# Mutating a minibinder against the lipoprotein LppI

Target, LppI from Mycobacteriaceae (possibly a single domain): MPIDEAIKWIEAGPPIDAAQYHIALRGSVTTDLGDDIAFTTPAGTTCMTDAKHGAPGLACLVEFTNPPPRPPDVYGQWKGGWVDFDGGSVQVGSAHGDPGRFANGQGRELPYDTSLSFGDYRCRTDASALFCVNYAKQSAVRLSADGADAYACARQVTPPPGIGVQYVC

Starting binder, 77 residues: MKRREVFLKLPYEEIRPLLNDFEEEGPSAILTYDERQAKIKEILKKHGVTVPPGSYVEVLWRRIPGTDYADVKFVIR

The binder began with its three strands against the target's Tyr75 and its second strand alongside the target's Ala95 to Gly97. A binder loop lay over Lys79, Trp82 and Pro99, while its second helix met Asp50, Lys52 and His53.

All structures and binding changes here are computed predictions, not laboratory observations. Each mutant was built on, and compared with, the best design so far, the incumbent. Mutated residues are the binder's, and the residues they touch are the target's.

## F22I, A29R, R62W

Loop residue Phe22 rested on Lys79, Trp82, His96, Asp98 and Pro99. Ala29 made a backbone hydrogen bond to Arg26, and Arg62, on the second strand, lay against Tyr75. Predicted affinity decreased, and the mutant could not be placed reliably. Isoleucine may be too small for the broad patch under position 22.

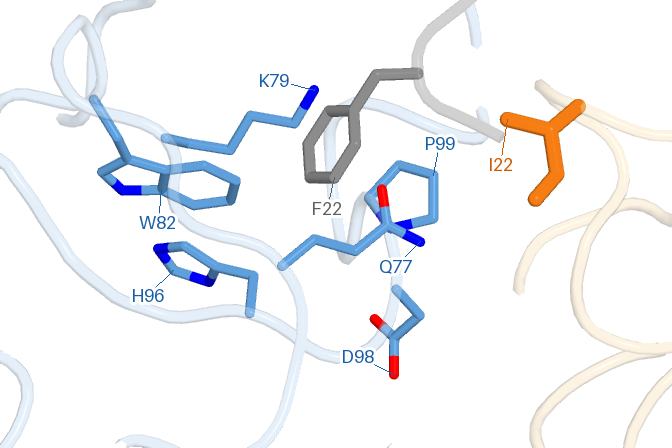
F22I, overlaid on the incumbent's pose near Lys79, Trp82 and Pro99, with the old side chain gray, the new one orange and target residues blue. Here and below, any dashes link polar atoms that lie close in one sampled model; the text counts only contacts that most of the models share.

## F7W, D34G, R62E

Phe7, on the first strand, and Arg62 both touched Tyr75. Asp34, in the second helix, formed a salt bridge with Lys52 and a hydrogen bond with His53. This mutant was predicted to bind more weakly, with an uncertain pose. Glycine cannot make those side-chain bonds and tends to loosen helices, which may have contributed.

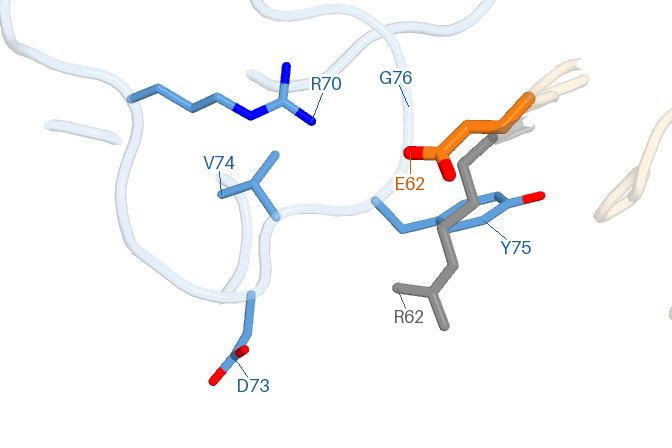
R62E near the target's Asp73, Val74 and Tyr75.

## D34G, V57L, R62F

Asp34's partners were Lys52 and His53, and Arg62's was Tyr75; Val57, on the second strand, had no lasting contact. The mutations were predicted to diminish binding. No dependable pose emerged, although losing Asp34 was again a plausible cost.

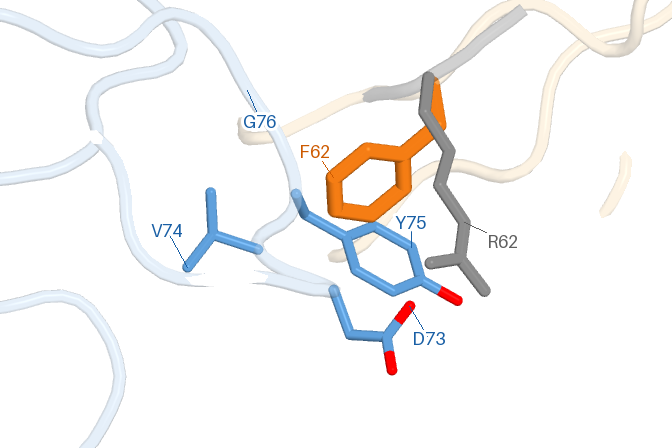
R62F, overlaid on the incumbent's pose near the target's Asp73 and Tyr75.

## A29L, I30V, Y56F

In the loop, Ala29 bonded to Arg26 and Ile30 grazed it. Tyr56, on the second strand, leaned on His53. The modelled interface improved greatly, making this the incumbent.

Val30 settled against Arg26, Phe56 stayed on His53, and Leu29 held no steady contact. The binder's Tyr33 exchanged Asp50 for a backbone hydrogen bond to Asn104, and its Trp61 reached Gln77. The loop may have seated better, but these modest changes hardly explain so large a gain.

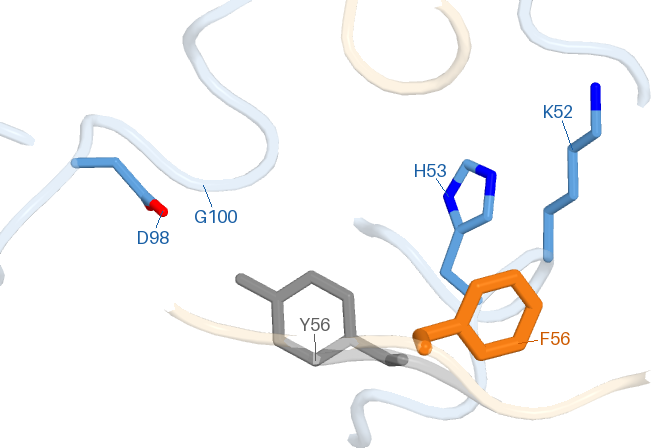
Y56F near the target's Lys52 and His53.

## D21E, F22Y, E58H

Asp21 brushed Arg26, Phe22 now sat on Leu61, Lys79 and Pro99, and Glu58, on the second strand, skimmed Asp98. The changes were expected to reduce affinity. Tyr22 added Phe102, Glu21 found no stable partner, and His58 made only glancing contacts. The cause was unclear.

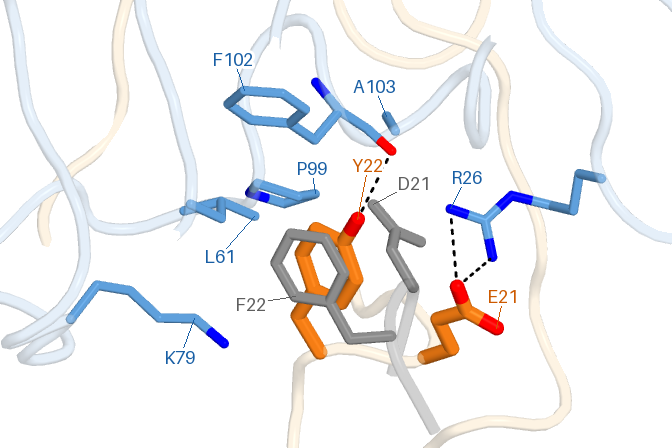
F22Y and D21E near the target's Arg26, Leu61, Lys79, Pro99 and Phe102.

## T32H, W61L, D71Y

Loop residue Thr32 lightly touched the surface around Arg26 and Asn104. Trp61 paired backbones with Gly76 and rested on Gln77, while Asp71, on the third strand, met Tyr75. Predicted affinity decreased sharply, and the pose became unreliable. Trp61's large ring may help support the strand.

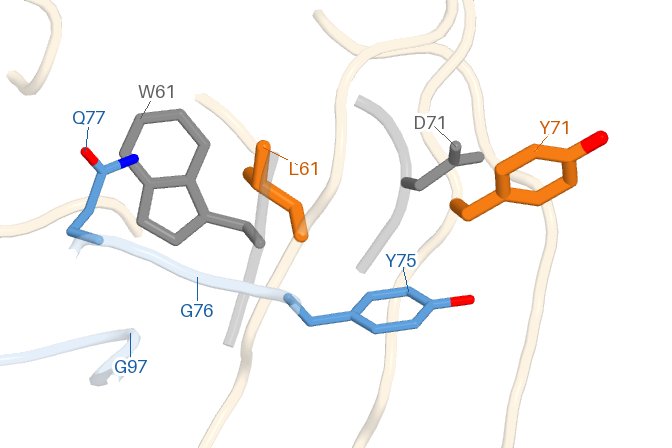
W61L and D71Y near the target's Tyr75, Gly76 and Gln77.

## L31M, F56L, R62K

Leu31's backbone bonded to Arg26, Phe56 lay on His53, and Arg62 on Tyr75. The modelled interface deteriorated. Lys62 gained a salt bridge to the target's Asp73 and Leu56 kept His53, but Met31 let go of Arg26. The binder's Tyr33 and Asp34 also lost hydrogen bonds, perhaps outweighing the new bridge.

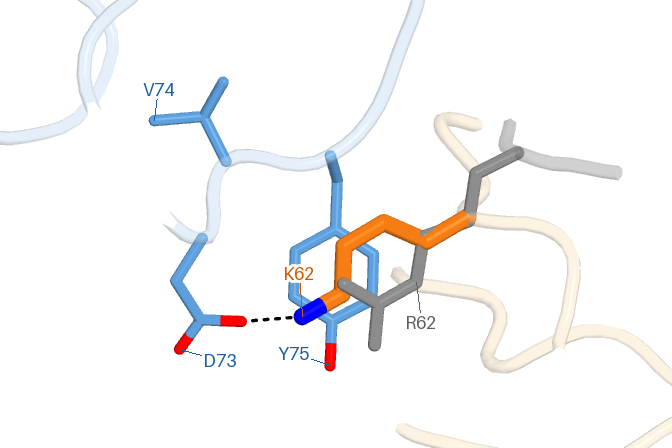
R62K beside the target's Asp73, Val74 and Tyr75.

## L31E, T32I, Y33L

Leu31 bonded to Arg26 and Thr32 made only light contacts. Tyr33, in the second helix, nestled against His53, Gly100 and Arg101, its backbone bonded to Asn104. This mutant was predicted to bind far more weakly. The binder shifted, Glu31 and Ile32 had no lasting partners, and Leu33 merely grazed Asn104. Leucine probably could not fill the space the ring left.

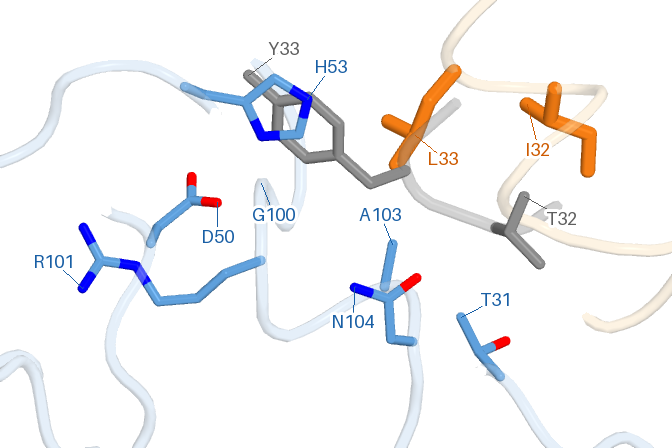
Y33L and T32I near the target's His53, Gly100, Arg101 and Asn104.

## L60Y, W61V, R62V

Along the second strand, Leu60 touched Tyr75 and Gly76, Trp61 held Gly76 and Gln77, and Arg62 met Tyr75. The mutations were expected to reduce affinity substantially, and no trustworthy pose remained. Reshaping three consecutive side chains may have spoiled the strand's fit.

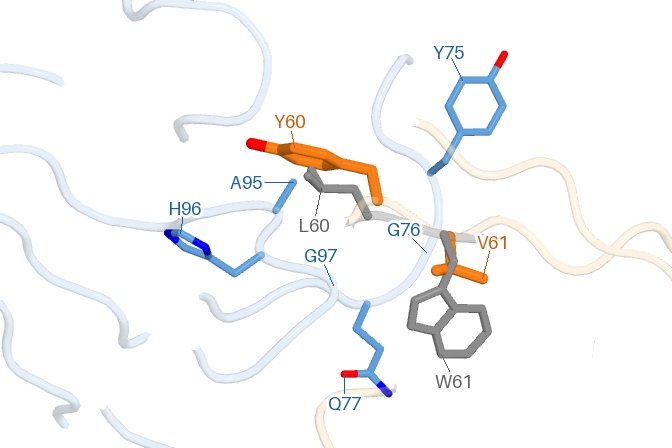
L60Y and W61V near the target's Tyr75, Gly76 and His96.

## F22W, S28D, V59A

Phe22 covered Leu61, Lys79 and Pro99, Ser28 had no regular partner, and Val59's backbone bonded to Asp98. Together the mutations were predicted to boost binding, and the mutant became the incumbent.

Trp22 spread across Gln77, Lys79, Trp82, His96, Asp98 and Pro99. Asp28 stayed unengaged and Ala59 only brushed Gly97, whose backbone gained hydrogen bonds from the binder's Asn20 and Glu58. The larger indole ring plausibly suited this wide patch, though it was not tested alone.

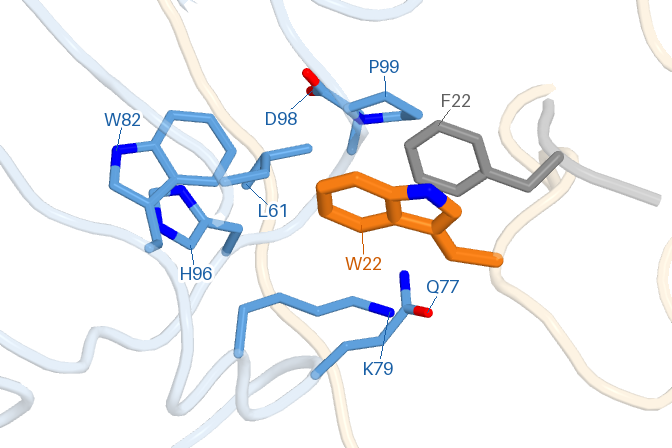
F22W near the target's Lys79, Trp82, His96 and Pro99, with the old binder overlaid on the new pose.

## W22D, L60F, R77H

Trp22 spanned that patch, and Leu60 sat among Tyr75, Gly76 and Ala95 to Gly97. The binder's Arg77, on the third strand, bonded to His53's backbone. The modelled interface deteriorated badly. The pose moved, Asp22 and His77 disengaged, and Phe60 lost both glycines. A small acid near Asp98 was probably a poor replacement for tryptophan.

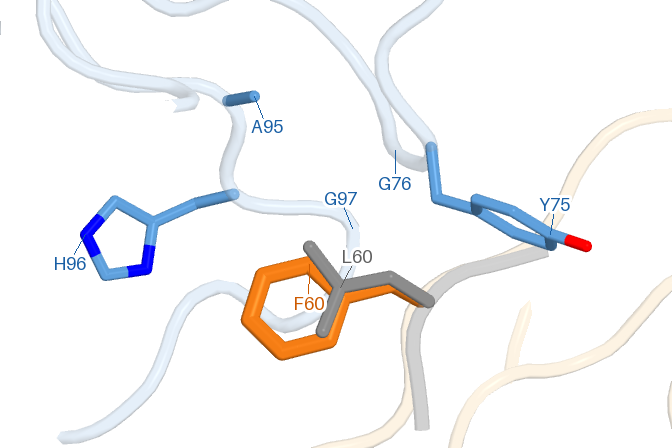
L60F among the target's Tyr75, Ala95 and His96.

## L60Y, R62H, K73D

Leu60, Arg62 and the third strand's Lys73 all touched Tyr75. Predicted affinity decreased steeply. All three replacements still reached Tyr75, but Tyr60 lost Gly76 and Ala95, and the binder's Trp22 lost Gln77 and Asp98. A bulkier residue at 60 may have disturbed the fit.

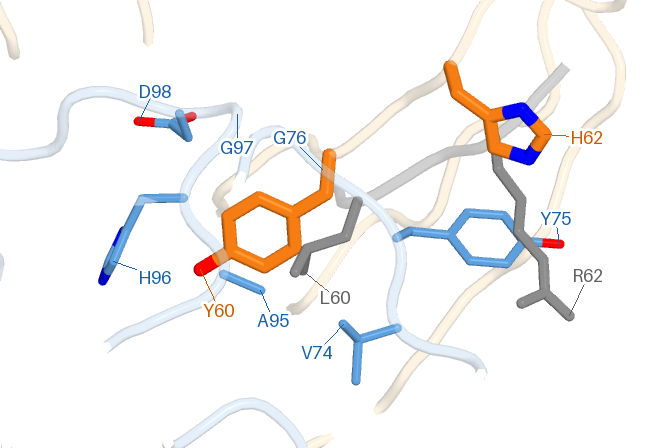
L60Y and R62H near the target's Tyr75, His96 and Gly97.

## W22N, L60Y, W61F

Trp22 covered the patch around Trp82, Leu60 lay between Tyr75 and His96, and Trp61 paired with Gly76. The mutant was predicted to bind more weakly. Phe61 preserved the pairing and Tyr60 kept most neighbors, but the binder shifted and Asn22 had no stable contact. Losing the ring at 22 likely mattered.

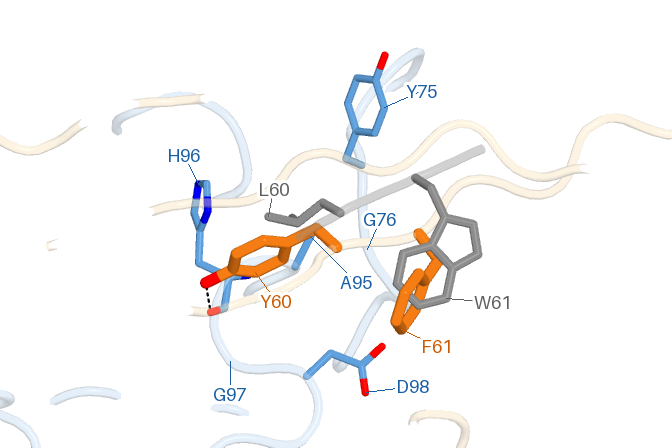
L60Y and W61F near the target's Tyr75, Gly76 and His96.

## D21E, F56R, D71K

Asp21 now formed a salt bridge with Arg26, Phe56 rested on His53, and Asp71 on Tyr75. These mutations were expected to enhance affinity, giving a new incumbent.

Glu21 kept the bridge and reached Pro99, while Lys71 stayed on Tyr75. Arg56 lay against His53 and Ala55 and bonded to His53's backbone, a bond the binder's Arg77 gave up. Arginine's ability both to pack and to donate hydrogen bonds may have helped.

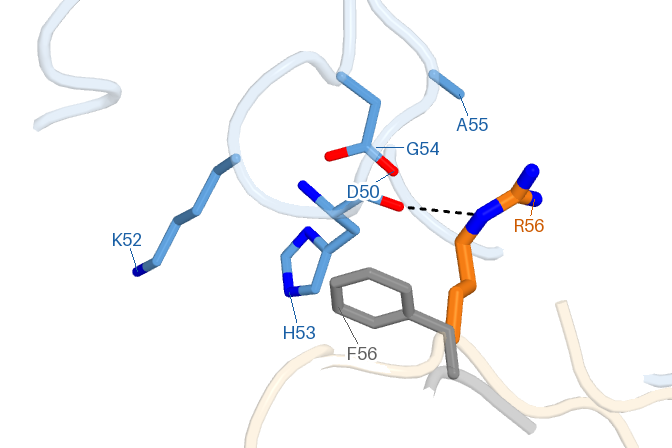
F56R beside the target's His53 and Ala55.

## L29T, L60F, W61F

Leu29 had no steady partner, Leu60 contacted Tyr75, Gly76, Ala95 and His96, and Trp61 skimmed Tyr75 and Gly76. The changes were predicted to diminish binding greatly. Thr29 remained unengaged, Phe60 added Gly97, and Phe61 still grazed Gly76. These contacts do not account for the drop.

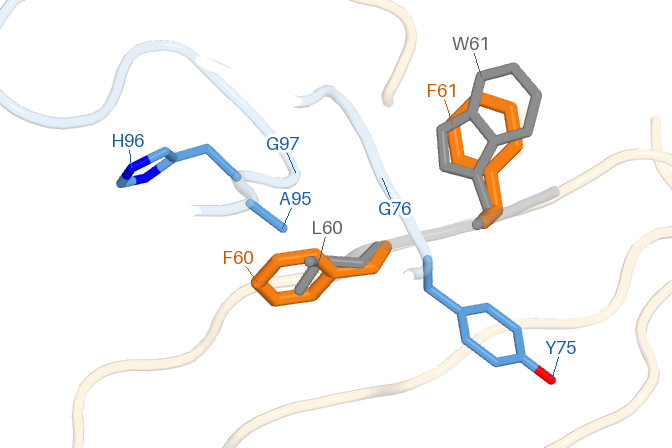
L60F and W61F near the target's Tyr75, Gly76 and His96.

## The final design

The best design was the D21E, F56R, D71K mutant: MKRREVFLKLPYEEIRPLLNEWEEEGPDLVLTYDERQAKIKEILKKHGVTVPPGSRVEALWRRIPGTDYAKVKFVIR

Relative to the start, it carried D21E, F22W, S28D, A29L, I30V, Y56R, V59A and D71K. It was predicted to bind far more tightly, with a confidently modelled interface.

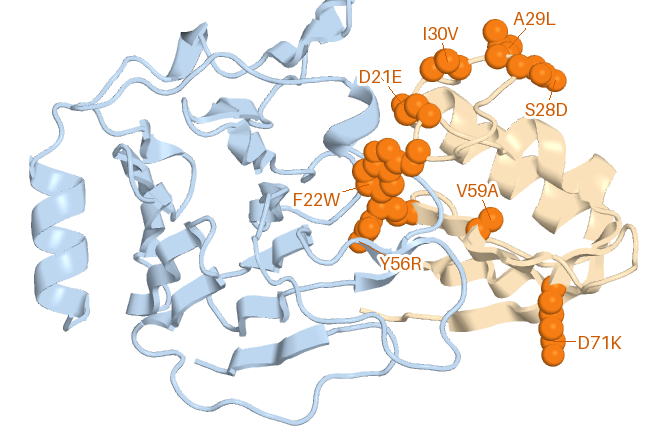
The final complex, with the target pale blue, the binder pale orange and side chains differing from the start as orange spheres.

## What LppI wants from a binder

Mutations always came in groups, so preferences at single positions are inferences. The predictions favor tryptophan at binder position 22, over the target's Lys79, Trp82 and Pro99, beside an acid at 21 for Arg26. Around the target's His53, they favor tyrosine at 33, arginine at 56 and, at 34, an aspartate that also pairs with Lys52. Around the target's Tyr75, they favor the binder's Phe7 and Leu60, with the long basic side chains of Arg62, Lys71 and Lys73.

They argue against small polar residues at 22, leucine at 33, glycine at 34 and aromatic rings at 60. Trp61 and Arg62 are best kept, since every mutant that replaced either was predicted to bind more weakly.